# Reshaping a minibinder for a bacterial lysozyme

The target was a bacterial lysozyme, or possibly one domain of it: MFAYKNSLKTSSAGIEFIKKKEGFIPRVYSDPAELPTIGYGHLIRKGENWTTITREEAEQLLKRELCEVEETVNSHVTIPLSQNQFDALVSFTFNVGSHAFSGSTLLHYLNLGSFKDAANQFLRWNKIHIKGQAVSLQGLSNRRKAERDLFLQDDEAQETVMV

The starting design was a minibinder of 79 residues: MAKPTKKQVLLKFAAFIMILYNKFFFGRLAKHRVEELLRKWDSSTAEELLEEVDRLIESFRELAESLGRTVPPIELPPD

A model of the two together, with the target as the first chain:
Amino acid sequence: MFAYKNSLKTSSAGIEFIKKKEGFIPRVYSDPAELPTIGYGHLIRKGENWTTITREEAEQLLKRELCEVEETVNSHVTIPLSQNQFDALVSFTFNVGSHAFSGSTLLHYLNLGSFKDAANQFLRWNKIHIKGQAVSLQGLSNRRKAERDLFLQDDEAQETVMV
Amino acid sequence: MAKPTKKQVLLKFAAFIMILYNKFFFGRLAKHRVEELLRKWDSSTAEELLEEVDRLIESFRELAESLGRTVPPIELPPD
Repeated sequence: MFAYKNSLKTSSAGIEFIKKKEGFIPRVYSDPAELPTIGYGHLIRKGENWTTITREEAEQLLKRELCEVEETVNSHVTIPLSQNQFDALVSFTFNVGSHAFSGSTLLHYLNLGSFKDAANQFLRWNKIHIKGQAVSLQGLSNRRKAERDLFLQDDEAQETVMV
Repeated sequence: MAKPTKKQVLLKFAAFIMILYNKFFFGRLAKHRVEELLRKWDSSTAEELLEEVDRLIESFRELAESLGRTVPPIELPPD
């Protein structure tokens, strides 16, 4: 039985897309425990010692953090992805978490080859839950629409044209 | 002087989370703040939760000021 595995990396355009969606935090103040993120959405880990970060440092940190997200997408999606599809899925998975992606209806449709149904699943991820209250977030809806649009954006095959 | 309810605190916190997501695009920070508050929720009084929410808002206001940005007042909704 053949099992397809993608081996893509987030493109430069995909990196810029994610940077625009994550906002930039240049420093923590006097107590890093009071501000748990730095750079482009990086959750500060135990043993890290950040007080400030440059945009260049934050981009490199983002790229390192994306390695695990890329592996999650590459290993769980069993059908070939275009670069735009991959970048959109990486942005989505970075934001919602690898466990959420791995169990998602989005991934299910994607692996069935139902691309339109998979694309529409992005739009459903526009809420957070606080003590059973679903809070719809316009910023999250805007991000999901942009990710869906990127996923659907036609990018030509990188392969040799077949006649 | 009136004691807050947990529902009022929840709504104030949700407004803060909306600002983080919608105005600043700090989604990972917002998600983490939700997780932190939820860990304390059942073992805390409404007054304790409000104190924590107000601390988080003020800490964020200081960050926003350092970025040249303002955070609008976030009020406890009426009961």

In the starting model, the binder's first helix lay against a largely hydrophobic stretch of the target that included I128, I130, V135 and L137. The loop after that helix met target G23 and I25. The second helix ran from around target G41 and E65 toward K131, and the third rested near target I25, P26 and Y29.

All structures and binding outcomes here were computed predictions, not measurements. Each candidate was built from, and compared with, the best design so far, called the reference.

## M18->D and L56->E

Replacing binder M18 with aspartate and L56 with glutamate gave a large predicted gain. In the first helix, M18 had rested on target V135 and L137. D18 kept L137, added Q138 and hydrogen-bonded to the backbone of Q138 and G139, while the binder's pose shifted. Those last two target residues begin a helix, where exposed backbone amides often welcome a carboxylate.

In the third helix, L56 had made no lasting contact, and E56 sat near the like charge of target D31. Aspartate therefore looked the likelier contributor, although this pair could not establish that. Both replacements entered the reference.

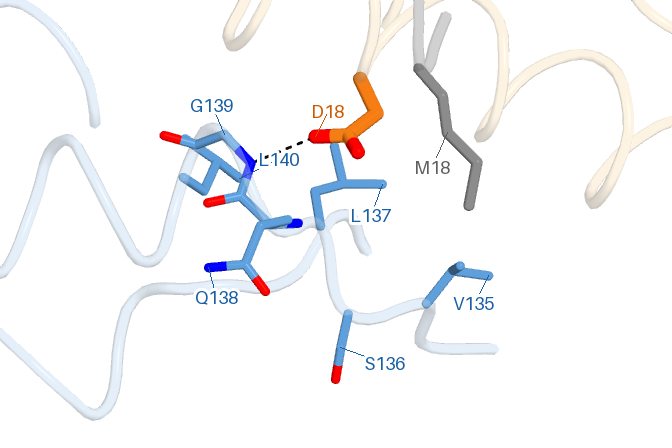
M18->D beside target V135 through L140, with the old side chain in gray, the new one in orange and target residues in blue. Here and below, any dashes link polar atoms that lie close in one sampled model; the text counts only contacts that most of the models share.

## F13->M and Y21->F

The first-helix replacements F13->M and Y21->F brought a large predicted loss. F13 had leaned on target I128 and I130, whereas methionine found no stable partner. Lacking the tyrosine hydroxyl, F21 lost the hydrogen bond to target N95. It also left L137 and R143, keeping G139 and L140. Thinner packing at either position could have been responsible.

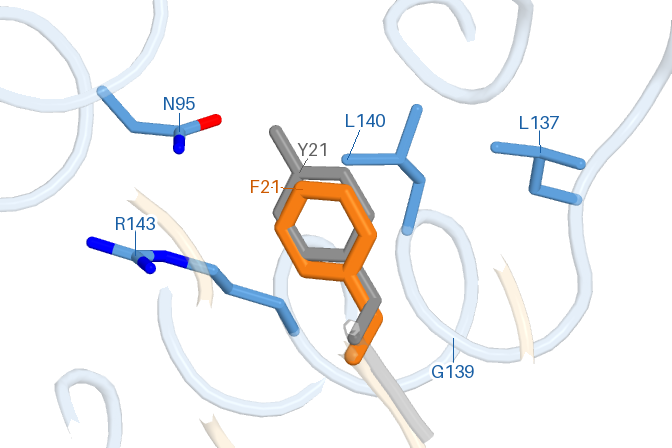
Y21->F among target N95, L137, G139, L140 and R143.

## L11->E and L63->Q

A large predicted loss followed L11->E in the first helix and L63->Q in the third. Glutamate gave up the contact L11 had made with target V135. Q63 stayed on target Y29 and bonded to the S30 backbone, but no longer reached I25. Both replacements put polar groups where leucine had covered hydrophobic surface, a plausible cost that could not be divided between them.

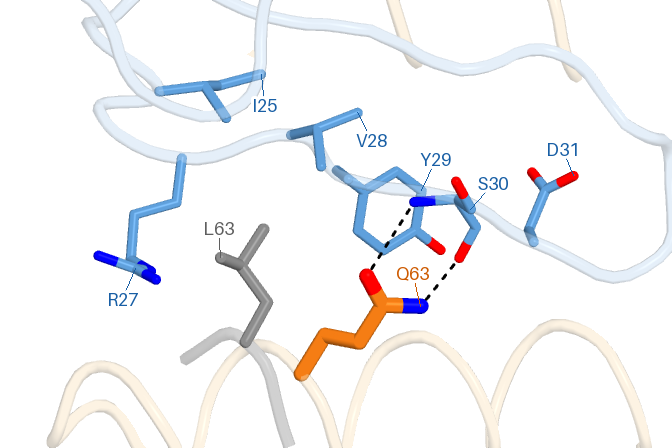
L63->Q near target I25, Y29 and S30.

## I17->L and L29->F

Pairing I17->L with L29->F produced a large predicted loss. Local contacts did not explain it: L17 in the first helix added target I128 to L137, and F29 in the second added target I25 to Y29. Elsewhere, binder F13, A14 and Y21 lost their respective contacts with target I130, V135 and N95. The new shapes may have unsettled the first helix.

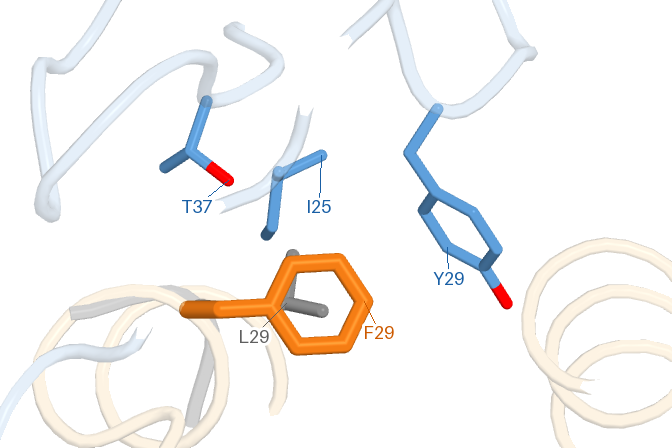
L29->F with target I25, Y29 and T37.

## F26->Q

On its own, F26->Q in the binder's loop caused a large predicted loss. The phenyl ring had lain against target G23 and I25, while glutamine only grazed E22. The pose moved, and binder Y21 lost its links to target N95 and R143. Glycine leaves backbone accessible to a flat ring, so F26 probably helped seat the loop in a way a flexible polar chain could not.

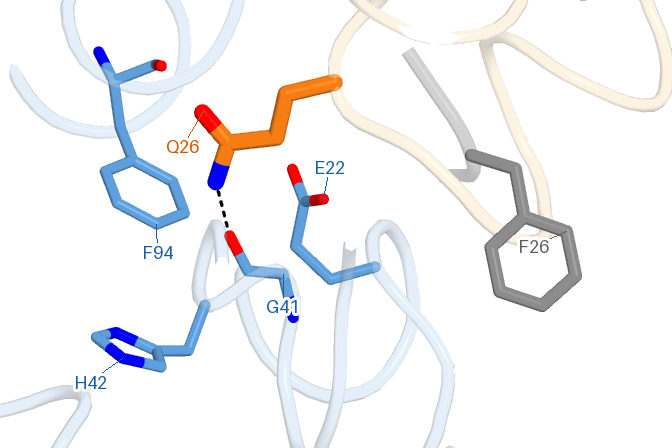
F26->Q near target E22, G41, H42 and F94, with the old binder superimposed on the new pose.

## F26->K and R28->E

The candidate carrying F26->K and R28->E showed a large predicted loss. It could not be placed reliably, so its new contacts were unknown. In the reference, F26 had covered target G23 and I25, and R28 in the second helix had touched F94, bonded to the Y40 and G41 backbone and formed a salt bridge with E65. Removing the ring or reversing the charge near an acid could each have been damaging.

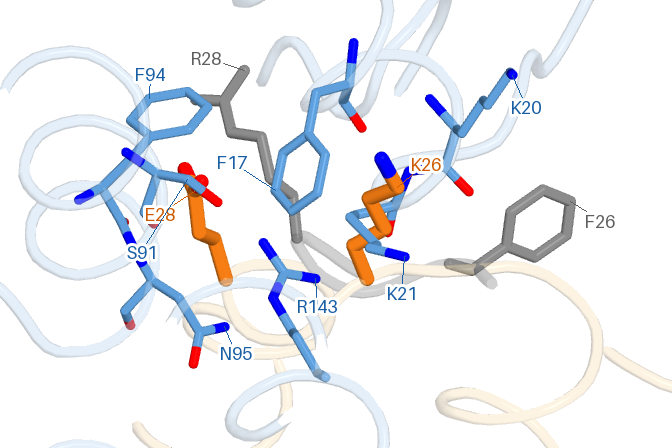
F26->K and R28->E overlaid on the earlier pose, near target K20, K21, F94, N95 and R143.

## E56->H and S59->A

Predicted binding was essentially unchanged by E56->H and S59->A in the third helix. Histidine replaced the like-charge encounter with target D31 with a hydrogen bond. Alanine still touched target Y29 but lacked serine's hydrogen bond to it. The effects may have cancelled, or both may have been small, and the reference was kept.

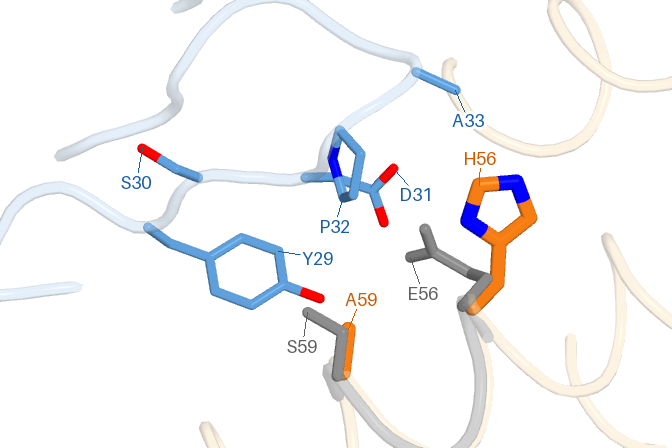
E56->H and S59->A alongside target Y29 through A33.

## E36->Y

E36->Y in the second helix left the prediction about level and was not adopted. Glutamate had touched target L35, and tyrosine touched E34 instead. Binder H32 gained contacts with target L35 and T37, while binder R28 lost its salt bridge to E65 and its bond to the Y40 backbone. Those arginine contacts could apparently be traded for others.

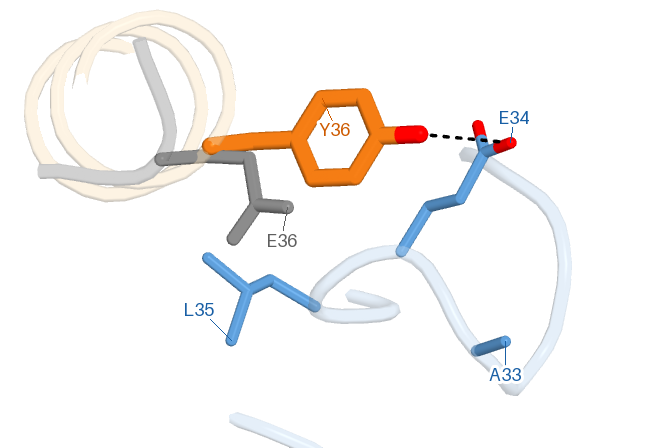
E36->Y next to target A33, E34 and L35.

## D18->S

Changing binder D18 to serine led to a large predicted loss. Aspartate had nestled against target L137 and Q138 and bonded to the Q138 and G139 backbone, but serine hardly reached that backbone. Binder R28 also lost its bonds to target Y40 and G41. This single replacement supported a specific role for aspartate, probably because its reach and negative charge suited the start of the target helix.

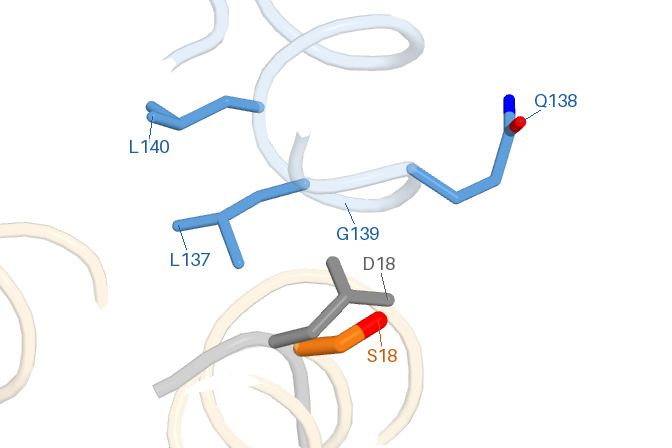
D18->S facing target L137, Q138, G139 and L140.

## L37->P

With L37->P in the second helix, the predicted loss was large. Leucine had rested on target I130, proline held no lasting contact, and neighboring binder L38 came away from target K131. Proline lacks the backbone hydrogen that a helix uses for bonding, so distortion may have compounded the missing packing.

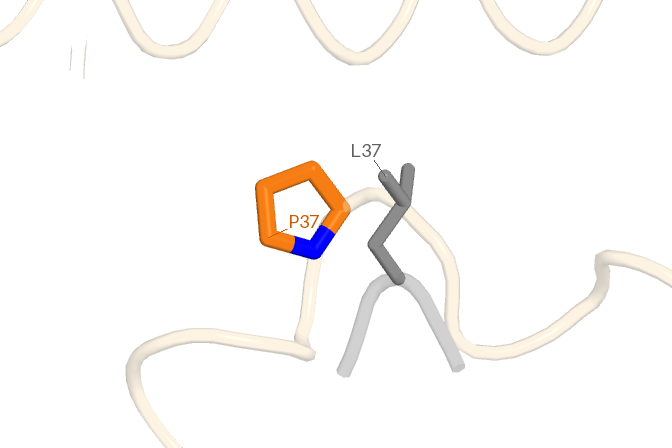
L37->P with the old binder superimposed on the new pose and no target residue near enough to draw.

## L10->V and A14->W

Together, L10->V and A14->W in the first helix yielded a large predicted loss. L10 had spanned target I130, Q133 and V135, but valine reached only I130. Tryptophan retained alanine's contact with V135 and added I130, while binder D18 stopped packing against target Q138. Shorter reach at position 10, crowding at position 14, or both could explain the result.

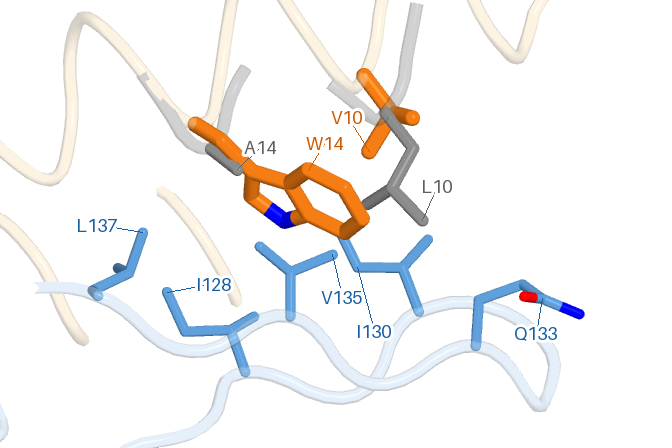
A14->W and L10->V against target I128, I130, Q133, V135 and L137.

## G27->D and E56->V

Combining G27->D with E56->V made no appreciable predicted difference. At the start of the second helix, D27 kept glycine's backbone bond to target K21 and added a salt bridge to R143. V56 removed the charge near target D31 and merely brushed E34. Binder Y21, however, lost its contacts with target N95 and R143, perhaps offsetting those benefits. Neither replacement was retained.

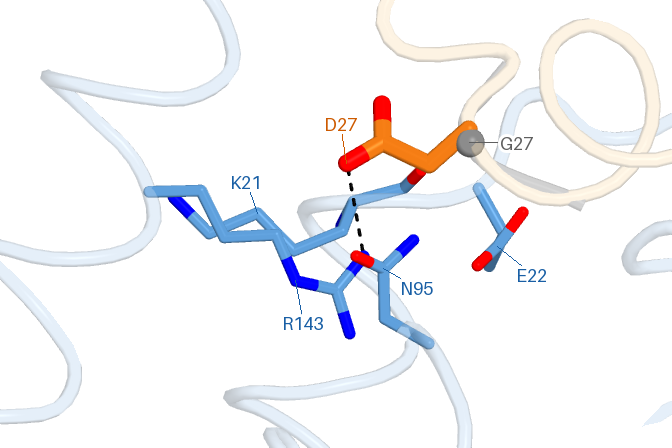
G27->D amid target K21, E22, N95 and R143.

## E52->D and F60->E

In the third helix, E52->D and F60->E resulted in a large predicted loss. E52 had only skimmed target P32 and A33, and D52 had no regular partner. F60 had bonded through its backbone to target Y29, whereas E60 just grazed L35. These modest contacts did not readily explain the size of the loss, though the first helix lost contacts too, suggesting a wider disturbance.

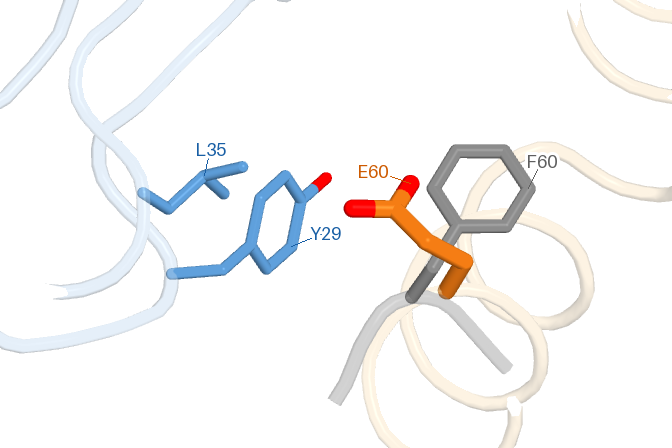
F60->E near target Y29 and L35.

## H32->Q

The prediction held steady with H32->Q in the second helix. Histidine had bonded to the target G41 backbone and touched L43, while glutamine bonded to T37. The position seemed to accept either polar arrangement, and the reference kept its histidine.

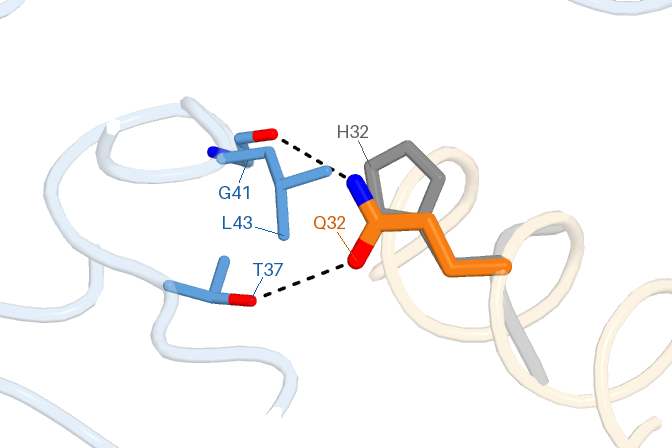
H32->Q with target T37, G41 and L43.

## L38->D

Farther along the second helix, L38->D delivered a predicted gain. Leucine had lain against target I130 and K131. Aspartate stayed against K131 and added a hydrogen bond to its backbone. Binder R33 gained a salt bridge to target E34, although binder D42 lost its bridge to K131 and binder F13 left I130. A short hydrogen-bond acceptor probably suited this lysine-bearing loop, and the candidate became the reference.

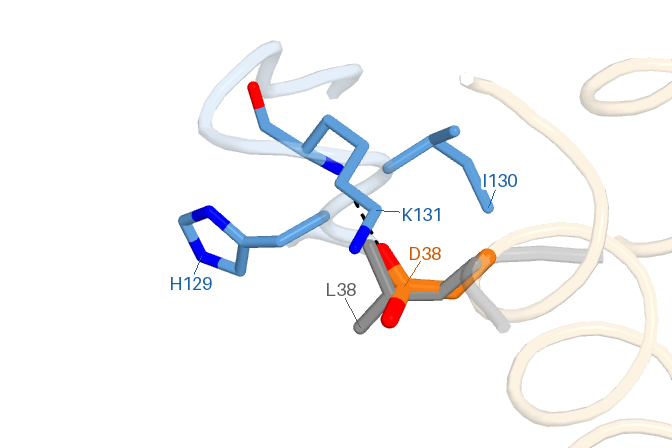
L38->D beside target H129, I130 and K131.

## Y21->W and N22->S

Introducing Y21->W and N22->S into the first helix gave a large predicted loss. Tryptophan still bonded to target N95 and touched L140, but gave up G139 and R143 while reaching I128. Serine stayed on target G139 and added L140, yet lost asparagine's hydrogen bond to N142. Binder F25 and F26 also lost packing against target K21 and G23. The bulkier ring or the missing bond may have unseated this region, and the pair was dropped.

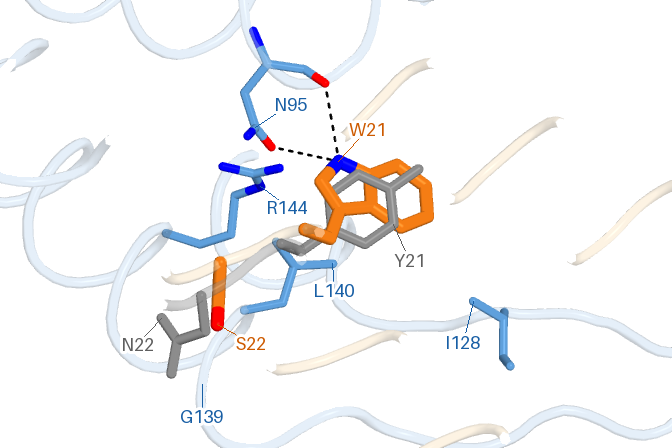
Y21->W and N22->S near target N95, I128, G139, L140 and R144, with the old binder superimposed on the new pose.

## The resulting design

The best design carried M18->D, L38->D and L56->E, and showed a large predicted gain over the start, with a confidently modelled interface.

Its sequence was: MAKPTKKQVLLKFAAFIDILYNKFFFGRLAKHRVEELDRKWDSSTAEELLEEVDREIESFRELAESLGRTVPPIELPPD

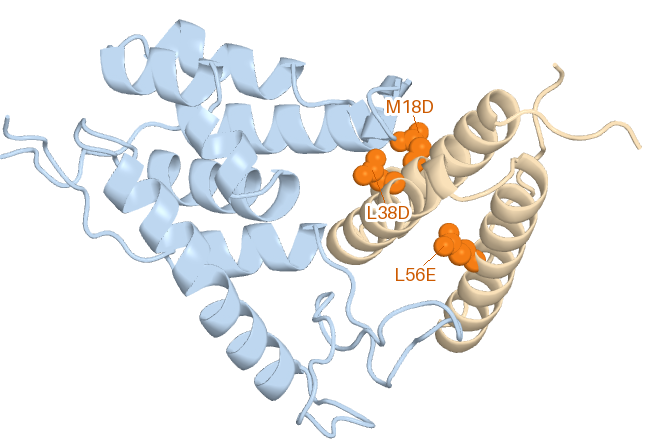
The whole final complex, with the target in pale blue, the binder in pale orange and side chains that differ from the start as orange spheres.

## What this lysozyme wants from a binder

The predictions favored aspartates placed where they could bond to target backbone: binder D18 at Q138 and G139, and binder D38 at K131. Serine was a poor substitute at position 18. They also favored phenylalanine over glutamine at binder position 26, against target G23, and leucine over proline at position 37, against target I130.

Evidence from paired replacements was less specific. It supported keeping binder L10, L11, F13, A14 and I17 along the target's hydrophobic stretch from I128 to L137, and binder L29, F60 and L63 around target Y29. It likewise supported binder Y21 and N22 near target N95 and N142, and a positive R28 near target E22 and E65. Binder positions 27, 32, 36, 56 and 59 tolerated the alternatives tried.

The predictions generally discouraged polar groups on hydrophobic patches, proline within the second helix and larger rings in an already fitted interface. An added contact alone was a poor guide, since several candidates gained one locally while losing others across the site.